Designing an antibody Fv against a PH domain-containing protein from Phaseolus angularis

The binder covers a mostly helical surface of this Phaseolus angularis PH domain-containing protein: two helical stretches and the short loop between them, where aromatic and aliphatic side chains lie among glutamates and lysines.

Target sequence: MAYELNIQSSSNEELTLWLEEFGKASEDEKKKAKTLLAEARHNAHSLQRSNDDLKLDLESSGDKNKDLVTERDNLLTERDSLHGKV

Starting Fv: VH: QVQLKESGPGLVAPSQSLSITCTVSGFSLTDAAVNWVRQPPGKGLEWLGMILSDGRTFYNSALKSRLSISKDNSKSQVFLKMNSLHTDDTARYYCARVYTFGIAYWGQGTTLTVSS VL: DIQMTQSPASLSASVGETVTITCRASGNTLNFVAWYQQKQGKSPQLLVYYASRLADGVPSRFSGSGSGTQYSLKINSLQPEDFGSYYCQHLIPTQGTFGGGTKLEIK

The two are predicted to dock like this:
């Protein structure tokens, strides 16, 4: 959650700073900047959705990896126990 | 029509401070952001920082502790100050204006040499 | 801060050839990438802003492309006046990181 908020907050902060800066510019520059900032905002939103999906996938893969590590450790313990009986 | 011109001391000793003045014409400092960029001899461009039209400043994080950018809107001047100079600070220093999302207008630059 | 890794560091090409210079960012730039040309002893000149927008007066043989972390400047039909150094830059109010530059020399 904090990581997601920081990424989204940082992108929004930069776009807001640009929007405020170009709000003081000539009408031609304002129009160019507004159009491109709207595109950049849309791309940031799409990136945030993709990042949220990847985070969920990473968490799922991490859970699977923890399960596999546990299984491996259990098998190593069983193997070591059998070695000690011989 | 948009013009920027840097003026500085040329030669400064190590450990001293640098002050460079950028004088602009053809636009108001209340309407556009100004950047400072430097270039050591034979090397690439290095961004130093930006002062926005409203006076907010942002700096290259590696140099932030030694840099100060300010301006006087009524005199059409932007100022760069850098403390604790090293010989590595020898470079050509540019002031430059943003247009949309690129630095479209550049001064000619002024050379600073930091030497004993 | 986002780092810009520019390649190649130097490039040799003949008049009439097409060349491509690349820049890789360490994070997503949201297309806030500009390209500059600098001729020996002169100030830089803006070629491209917002990844793909040509600055006023720039010949159409120059083009910028890319998204996310990968960006390119392409020069079609190289002319003698295209010699010099080229720089990419990520530019937002809080950062203005330049790439290391590419020196373009004629063969």
């Amino acid at each position: 959650m904090a990581y997601e908020l920081n990424i989204q907050s940082s992108s929004n902060e930069e776009l807001t700073l640009w929007l405020e800066e170009f709000g003081k510019a000539s009408e031609d520059e304002k129009k160019k900047a507004k159009t491109l900032l709207a595109e950049a905002r849309h791309n940031a939103h799409s990136l945030q959705r993709s990042n949220d999906d990847l985070k969920l996938d990473l968490e799922s893969s991490g859970d699977k990896n923890k399960d596999l590590v546990t299984e491996r450790d259990n098998l190593l313990t069983e193997r070591d126990s059998l070695h000690g009986k011989v | 029509q948009v013009q920027l011109k840097e003026s500085g001391p040329g030669l400064v000793a190590p450990s001293q401070s640098l002050s460079i003045t950028c004088t602009v014409s053809g636009f108001s400092l209340t309407d556009a952001a100004v950047n400072w960029v430097r270039q050591p001899p034979g090397k690439g461009l290095e961004w130093l920082g930006m002062i926005l039209s409203d006076g907010r400043t942002f700096y290259n994080s590696a140099l932030k502790s030694r840099l100060s950018i300010s301006k006087d809107n009524s005199k059409s001047q932007v100022f760069l100050k850098m403390n604790s100079l090293h010989t590595d600070d020898t470079a050509r220093y540019y002031c430059a204006r943003v247009y949309t999302f690129g630095i479209a207008y550049w001064g000619q630059g002024t050379t600073l040499t930091v030497s004993s | 801060d986002i780092q810009m890794t520019q390649s190649p560091a130097s490039l040799s090409a003949s008049v009439g050839e097409t060349v491509t210079i690349t820049c890789r960012a360490s994070g997503n730039t949201l297309n806030f990438v500009a390209w500059y040309q600098q001729k020996q002893g002169k100030s830089p000149q803006l070629l491209v802003y917002y990844a793909s927008r040509l600055a006023d007066g720039v010949p159409s043989r120059f083009s910028g492309s890319g998204s996310g972390t990968q960006y390119s400047l392409k020069i079609n039909s190289l002319q003698p006046e295209d010699f010099g150094s080229y720089y990419c830059q990520h530019l937002i109010p809080t950062q203005g990181t330049f790439g290391g530059g590419t020196k373009l020399e004629i063969k």

Binder residues carry H: for the heavy chain or L: for the light chain, and target residues have no prefix. Numbering runs sequentially along each chain. All structures and binding changes here come from computation rather than laboratory measurement. Each step mutates the parent sequence, meaning the best design so far, and is compared with it.

1. Is the framework mutation L:Tyr49→Arg predicted to be enhancing, neutral or detrimental for affinity? Detrimental. The tyrosine only grazes Lys32 and Leu36, whereas arginine brings a positive charge near Lys32. Repulsion is the likely cost, and the tyrosine stays.

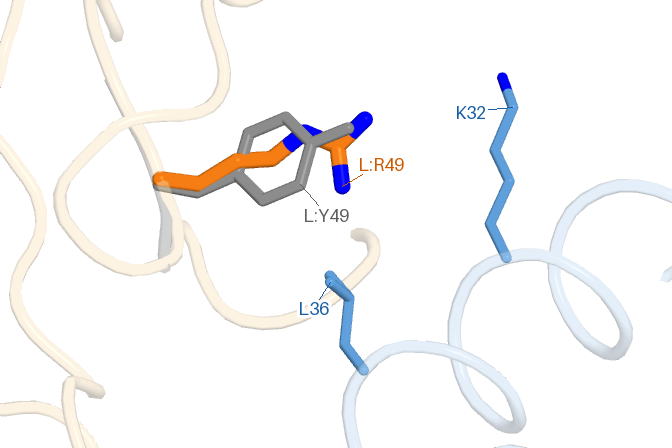
L:Tyr49→Arg, with the old side chain in gray, the new one in orange, and target residues Lys32 and Leu36 in blue. Dashes in these pictures mark polar contacts in a single prediction; the discussion ignores those that don't recur across predictions.

2. What affinity change is expected from L:Leu30→Ala with L:Phe32→Tyr in CDR-L1? A large decrease. In the parent sequence, the leucine rests on Asn43 and Ala44, and the phenylalanine on Leu15, Trp18, Leu37 and Ala40. Lost bulk or a hydroxyl in that nonpolar patch could be responsible, but the variant cannot be placed reliably on the target. Both mutations are dropped.

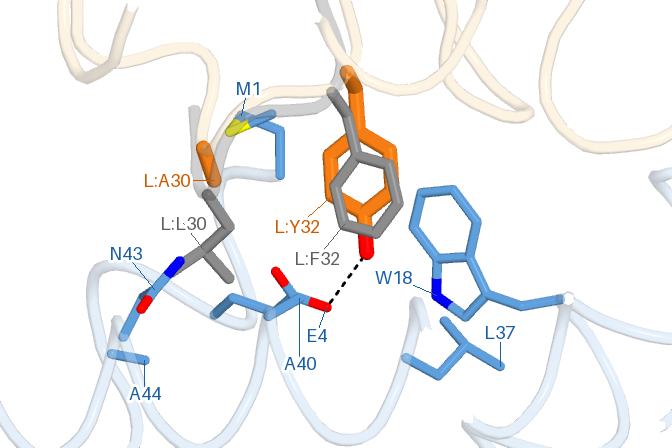
L:Leu30→Ala and L:Phe32→Tyr, with target residues including Trp18, Leu37, Ala40, Asn43 and Ala44.

3. How does binding fare with L:Leu91→Thr in CDR-L3? It is predicted to be impaired. Packing against Trp18 gives way to a backbone hydrogen bond with it. H:Met50 gains contact with Trp18 and L:Pro93 with Glu14, but L:Phe32 loses Leu37. These gains apparently cannot replace the leucine's hydrophobic fit.

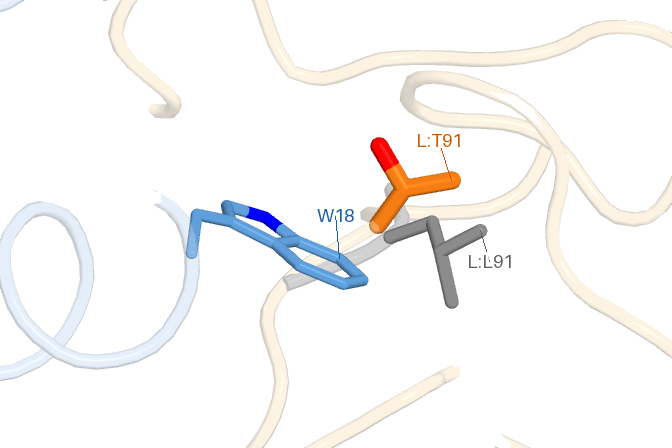
L:Leu91→Thr beside target Trp18.

4. Does L:Thr94→Val in CDR-L3 count as enhancing, neutral or detrimental? Detrimental to modelled affinity. Threonine lies against Glu14 and hydrogen-bonds to it, while valine merely brushes Glu14 and Leu17. The two are similar in size, which points to the missing hydroxyl.

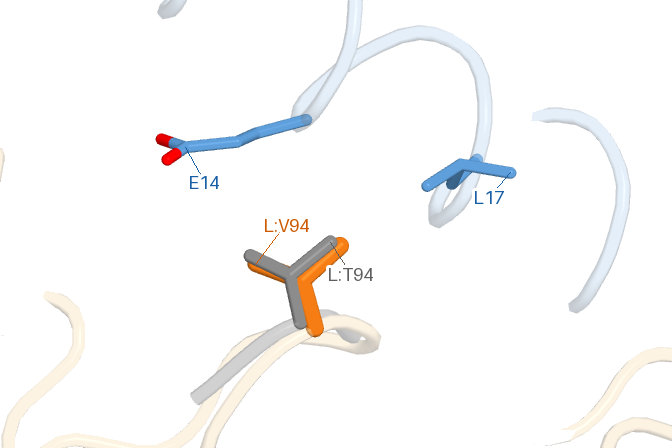
L:Thr94→Val with target Glu14 and Leu17.

5. What is the expected affinity change for L:Pro93→Asn in CDR-L3? A decrease. Proline sits against Leu17 and Trp18, but asparagine only skims Glu14. Other binder residues pick up contacts with Leu17 and Trp18, while L:Phe32 loses Trp18 and H:Val98 loses Phe22. The rigid, nonpolar ring probably supplies both packing and loop shape.

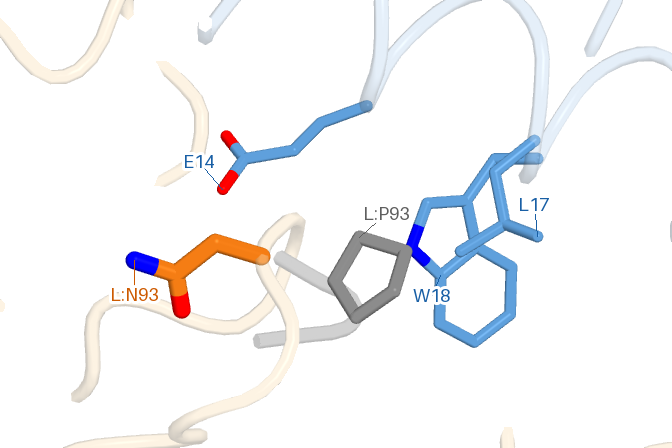
L:Pro93→Asn with target Glu14, Leu17 and Trp18.

6. What is the binding outcome of H:Phe101→Tyr in CDR-H3 with L:Arg53→Leu in CDR-L2? Impaired binding is predicted. H:Phe101 nestles among Trp18, Phe22, Ala33, Leu36 and Leu37, while L:Arg53 lies on Leu36 and forms a salt bridge with Glu39. Burying a hydroxyl may be costly, but the variant has no dependable modelled arrangement, and this step cannot separate the mutations.

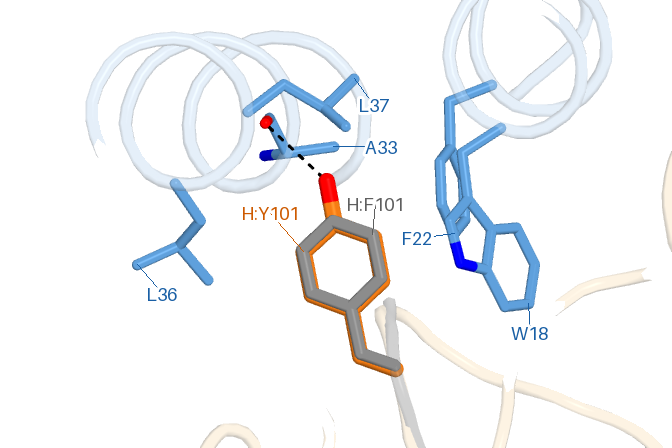
H:Phe101→Tyr with target Trp18, Phe22, Ala33, Leu36 and Leu37.

7. Is L:Arg53→Val alone enhancing, neutral or detrimental? Neutral for predicted affinity, so the arginine stays. Valine gives up the Glu39 salt bridge and keeps only a faint touch on Leu36. The bridge thus seems dispensable, which casts suspicion on H:Phe101→Tyr in step 6, although valine is an imperfect stand-in for leucine.

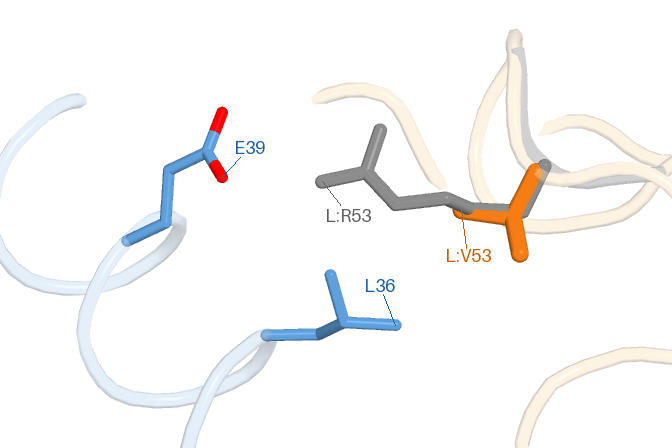
L:Arg53→Val with target Leu36 and Glu39.

8. What affinity change is expected for H:Thr30→Ser in CDR-H1? None to speak of. Both residues scarcely reach Lys24, so the threonine's methyl group appears to matter little. The parent sequence is retained.

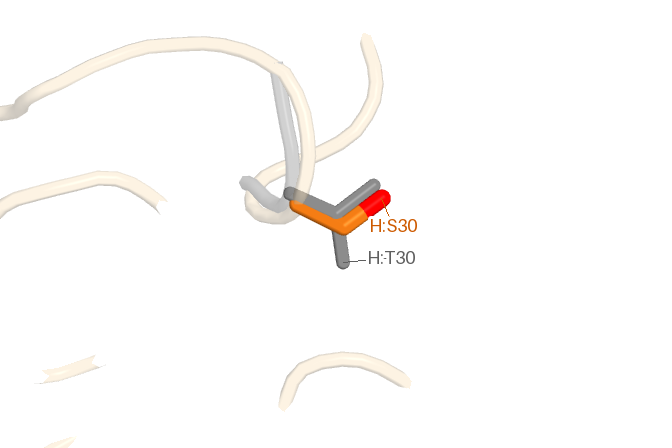
H:Thr30→Ser, with no target residue near enough to be drawn.

9. How does binding respond to L:Tyr49→Gly in the framework with L:Ile92→Gln in CDR-L3? It is computed to weaken. Glycine loses the tyrosine's light contact with Lys32 and Leu36, while glutamine rests on Glu14 as isoleucine does. L:Pro93 and L:Thr94 add contacts with Glu14, and H:Val98 loses Phe22. These mixed shifts do not clearly explain the decline.

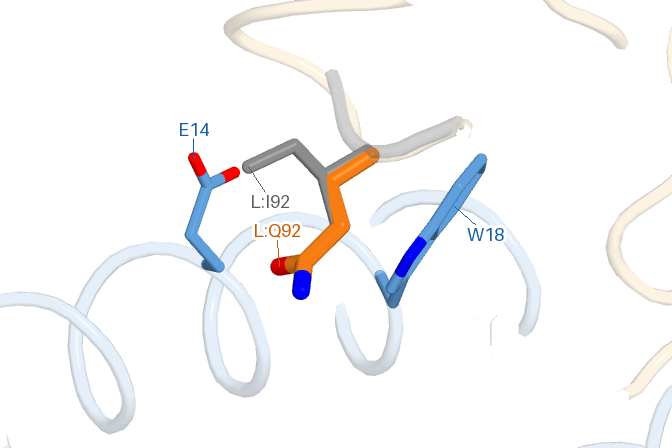
L:Ile92→Gln with target Glu14 and Trp18.

10. Would H:Tyr99→Asn in CDR-H3 be enhancing, neutral or detrimental? Neutral, by prediction. Tyrosine hydrogen-bonds to Asp28 and Lys32 and leans on Glu29, whereas asparagine only grazes Phe22 and Glu29. The backbone bond from H:Thr100 to Glu29 also disappears. The contacts do not explain why this costs so little, and the tyrosine is kept.

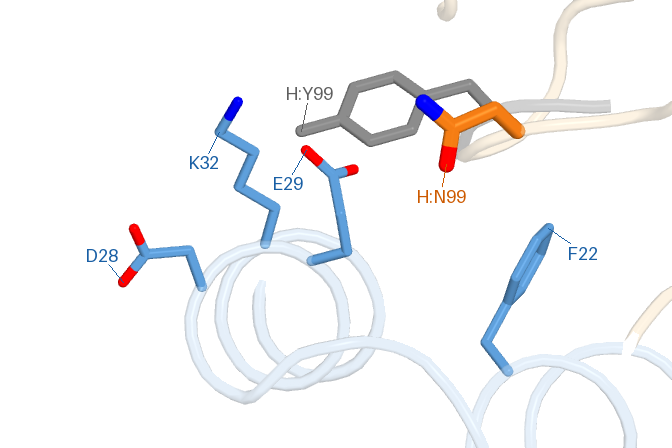
H:Tyr99→Asn with target Phe22, Asp28, Glu29 and Lys32.

11. What is the expected affinity change for H:Leu52→Arg with H:Phe58→Val in CDR-H2? A decrease. In the parent sequence, the leucine lies against Glu21 and the phenylalanine against Leu17. Arginine might seem a natural partner for glutamate, but lost packing at either position could outweigh that attraction. The variant's placement is too uncertain to tell.

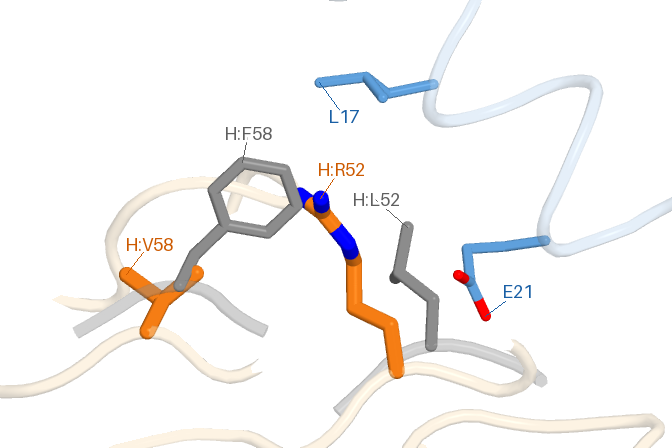
H:Leu52→Arg and H:Phe58→Val with target Leu17 and Glu21.

12. What happens to binding with H:Phe58→Ser in CDR-H2 and H:Arg97→Asn in CDR-H3? It is predicted to be impaired. Neither shorter side chain holds a lasting target contact, so the ring's packing on Leu17 and the arginine's salt bridge with Glu29 both vanish. H:Thr100 also slips off Lys32. Either mutation could account for the loss.

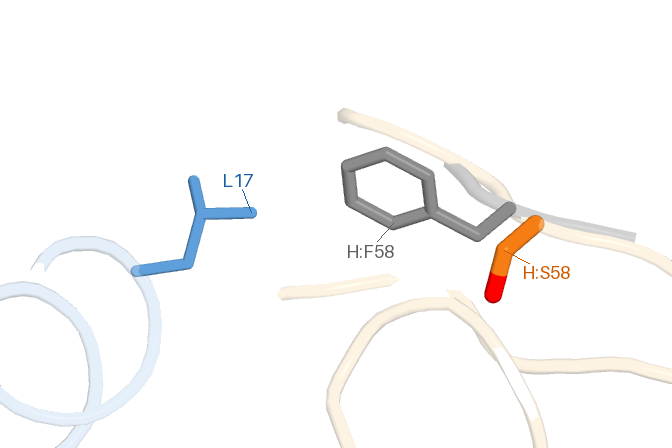
H:Phe58→Ser with target Leu17.

13. Is H:Leu52→Glu enhancing, neutral or detrimental? Detrimental to computed affinity. A negative charge now sits near Glu21 where leucine packs in the parent sequence, and contacts with Phe22 and Leu36 are lost elsewhere. Repulsion plausibly contributes. Since the arginine variant in step 11 also does worse, albeit with a second mutation, nonpolar packing may matter here too.

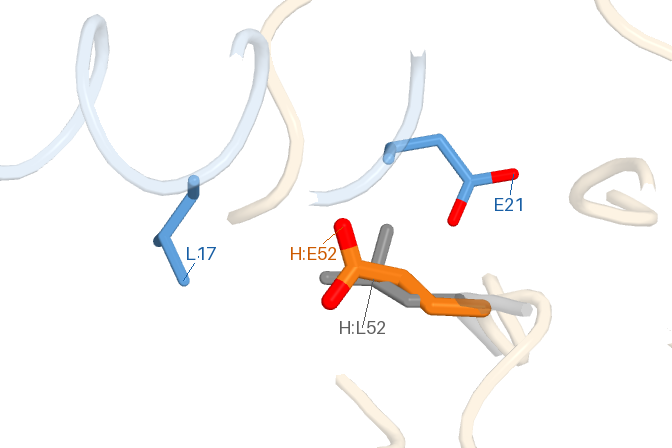
H:Leu52→Glu with target Leu17 and Glu21.

14. What affinity change is expected from H:Thr100→Ser with H:Phe101→Val in CDR-H3? A decrease. Both mutations remove bulk, from the threonine against Glu29 and Lys32 and from the ring in the hydrophobic patch around Trp18 and Phe22. Valine may underfill that patch, but no trustworthy pose emerges and neither mutation is tested alone.

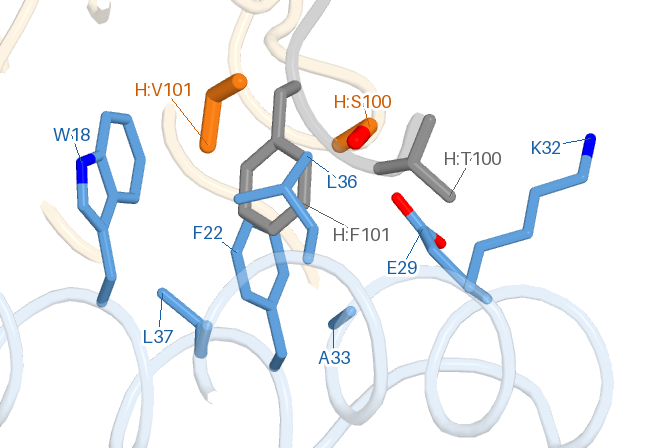
H:Thr100→Ser and H:Phe101→Val, with target residues including Trp18, Phe22, Glu29 and Lys32.

15. How does binding fare with H:Ala32→Tyr in CDR-H1? It is predicted to improve. Alanine hardly reaches Glu21, while tyrosine packs against Ala25 and Glu29 and hydrogen-bonds to Glu29 and the Ser26 backbone. Reaching the target's loop seems to outweigh the loss of H:Val98's contact with Trp18. This variant becomes the parent sequence.

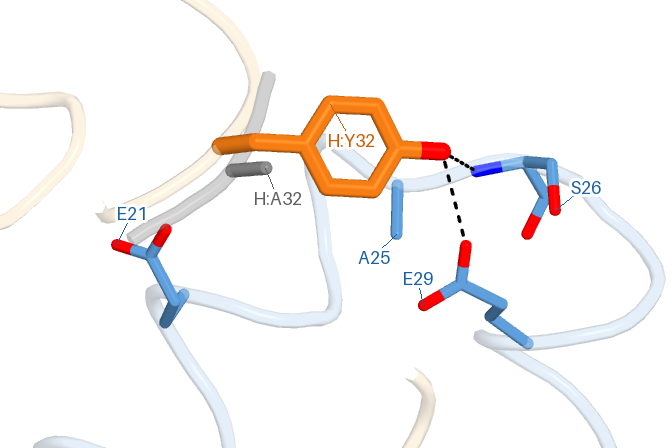
H:Ala32→Tyr with target Glu21, Ala25, Ser26 and Glu29.

16. Is H:Asp31→Ser in CDR-H1 enhancing, neutral or detrimental? Neutral for predicted affinity. Aspartate brushes Glu21, Lys24 and Ala25, and serine forms a hydrogen bond to the Lys24 backbone. Such a bond may do little more than replace one with water. The aspartate stays.

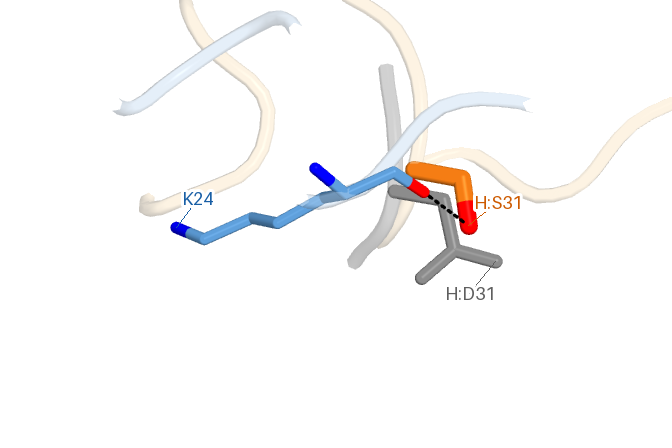
H:Asp31→Ser beside target Lys24.

17. What is the expected affinity change for H:Ser53→Arg in CDR-H2 with H:Thr100→Val in CDR-H3? An increase. Arginine gives up serine's hydrogen bond to Lys24, but bonds to the backbone of Glu20 and Glu21 and lies along Glu21, in an acidic stretch that should suit its charge. Valine keeps the backbone bond to Glu29 and the contact with Lys32, adding packing on Glu29 and Ala33. H:Val98 loses Phe22. Either mutation may drive the gain, and both are carried forward.

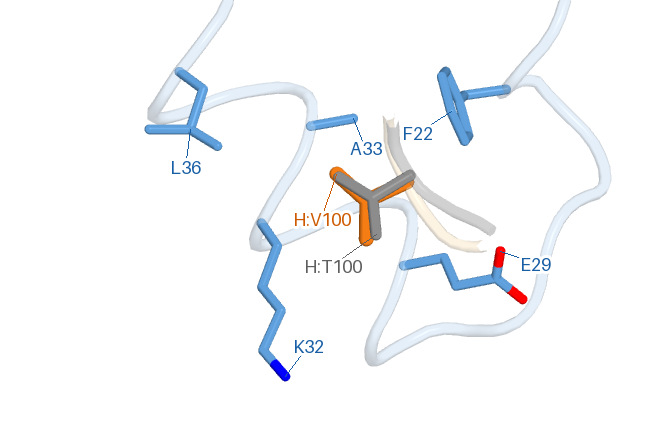
H:Thr100→Val with target Phe22, Glu29, Lys32, Ala33 and Leu36.

The best design combines H:Ala32→Tyr, H:Ser53→Arg and H:Thr100→Val. It is predicted to bind far better than the starting Fv, with moderate confidence in the modelled interface.

Final Fv: VH: QVQLKESGPGLVAPSQSLSITCTVSGFSLTDYAVNWVRQPPGKGLEWLGMILRDGRTFYNSALKSRLSISKDNSKSQVFLKMNSLHTDDTARYYCARVYVFGIAYWGQGTTLTVSS VL: DIQMTQSPASLSASVGETVTITCRASGNTLNFVAWYQQKQGKSPQLLVYYASRLADGVPSRFSGSGSGTQYSLKINSLQPEDFGSYYCQHLIPTQGTFGGGTKLEIK

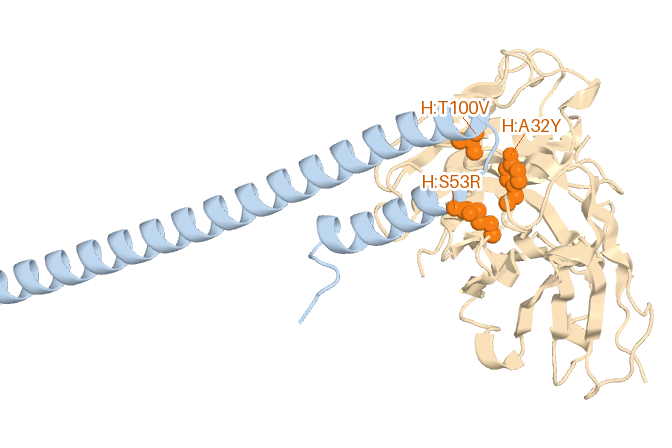
The whole final complex, with the target in pale blue, the binder in pale orange and the mutated side chains as orange spheres.

What does this target want from a binder? The predictions favor nonpolar side chains over the patch around Trp18, supplied by aromatic H:Phe101 and L:Phe32 together with L:Leu91 and L:Pro93. Nearby, they favor a tyrosine at H:32 that reaches Ser26 and Glu29, and the pairing of H:Arg53 at Glu20 and Glu21 with H:Val100 against Glu29, Lys32 and Ala33. They also support keeping H:Leu52 against Glu21 and the hydroxyl of L:Thr94, although the latter's bond to Glu14 is not seen in the final model.

Positions H:30, H:31, H:99 and L:53 each tolerate the single substitution tried, so a modelled hydrogen bond or salt bridge need not be important. The predictions disfavor placing like charges beside Lys32 or Glu21, and shrinking or adding polarity to the side chains on the hydrophobic patch, though the evidence for the two phenylalanines comes only from paired mutations.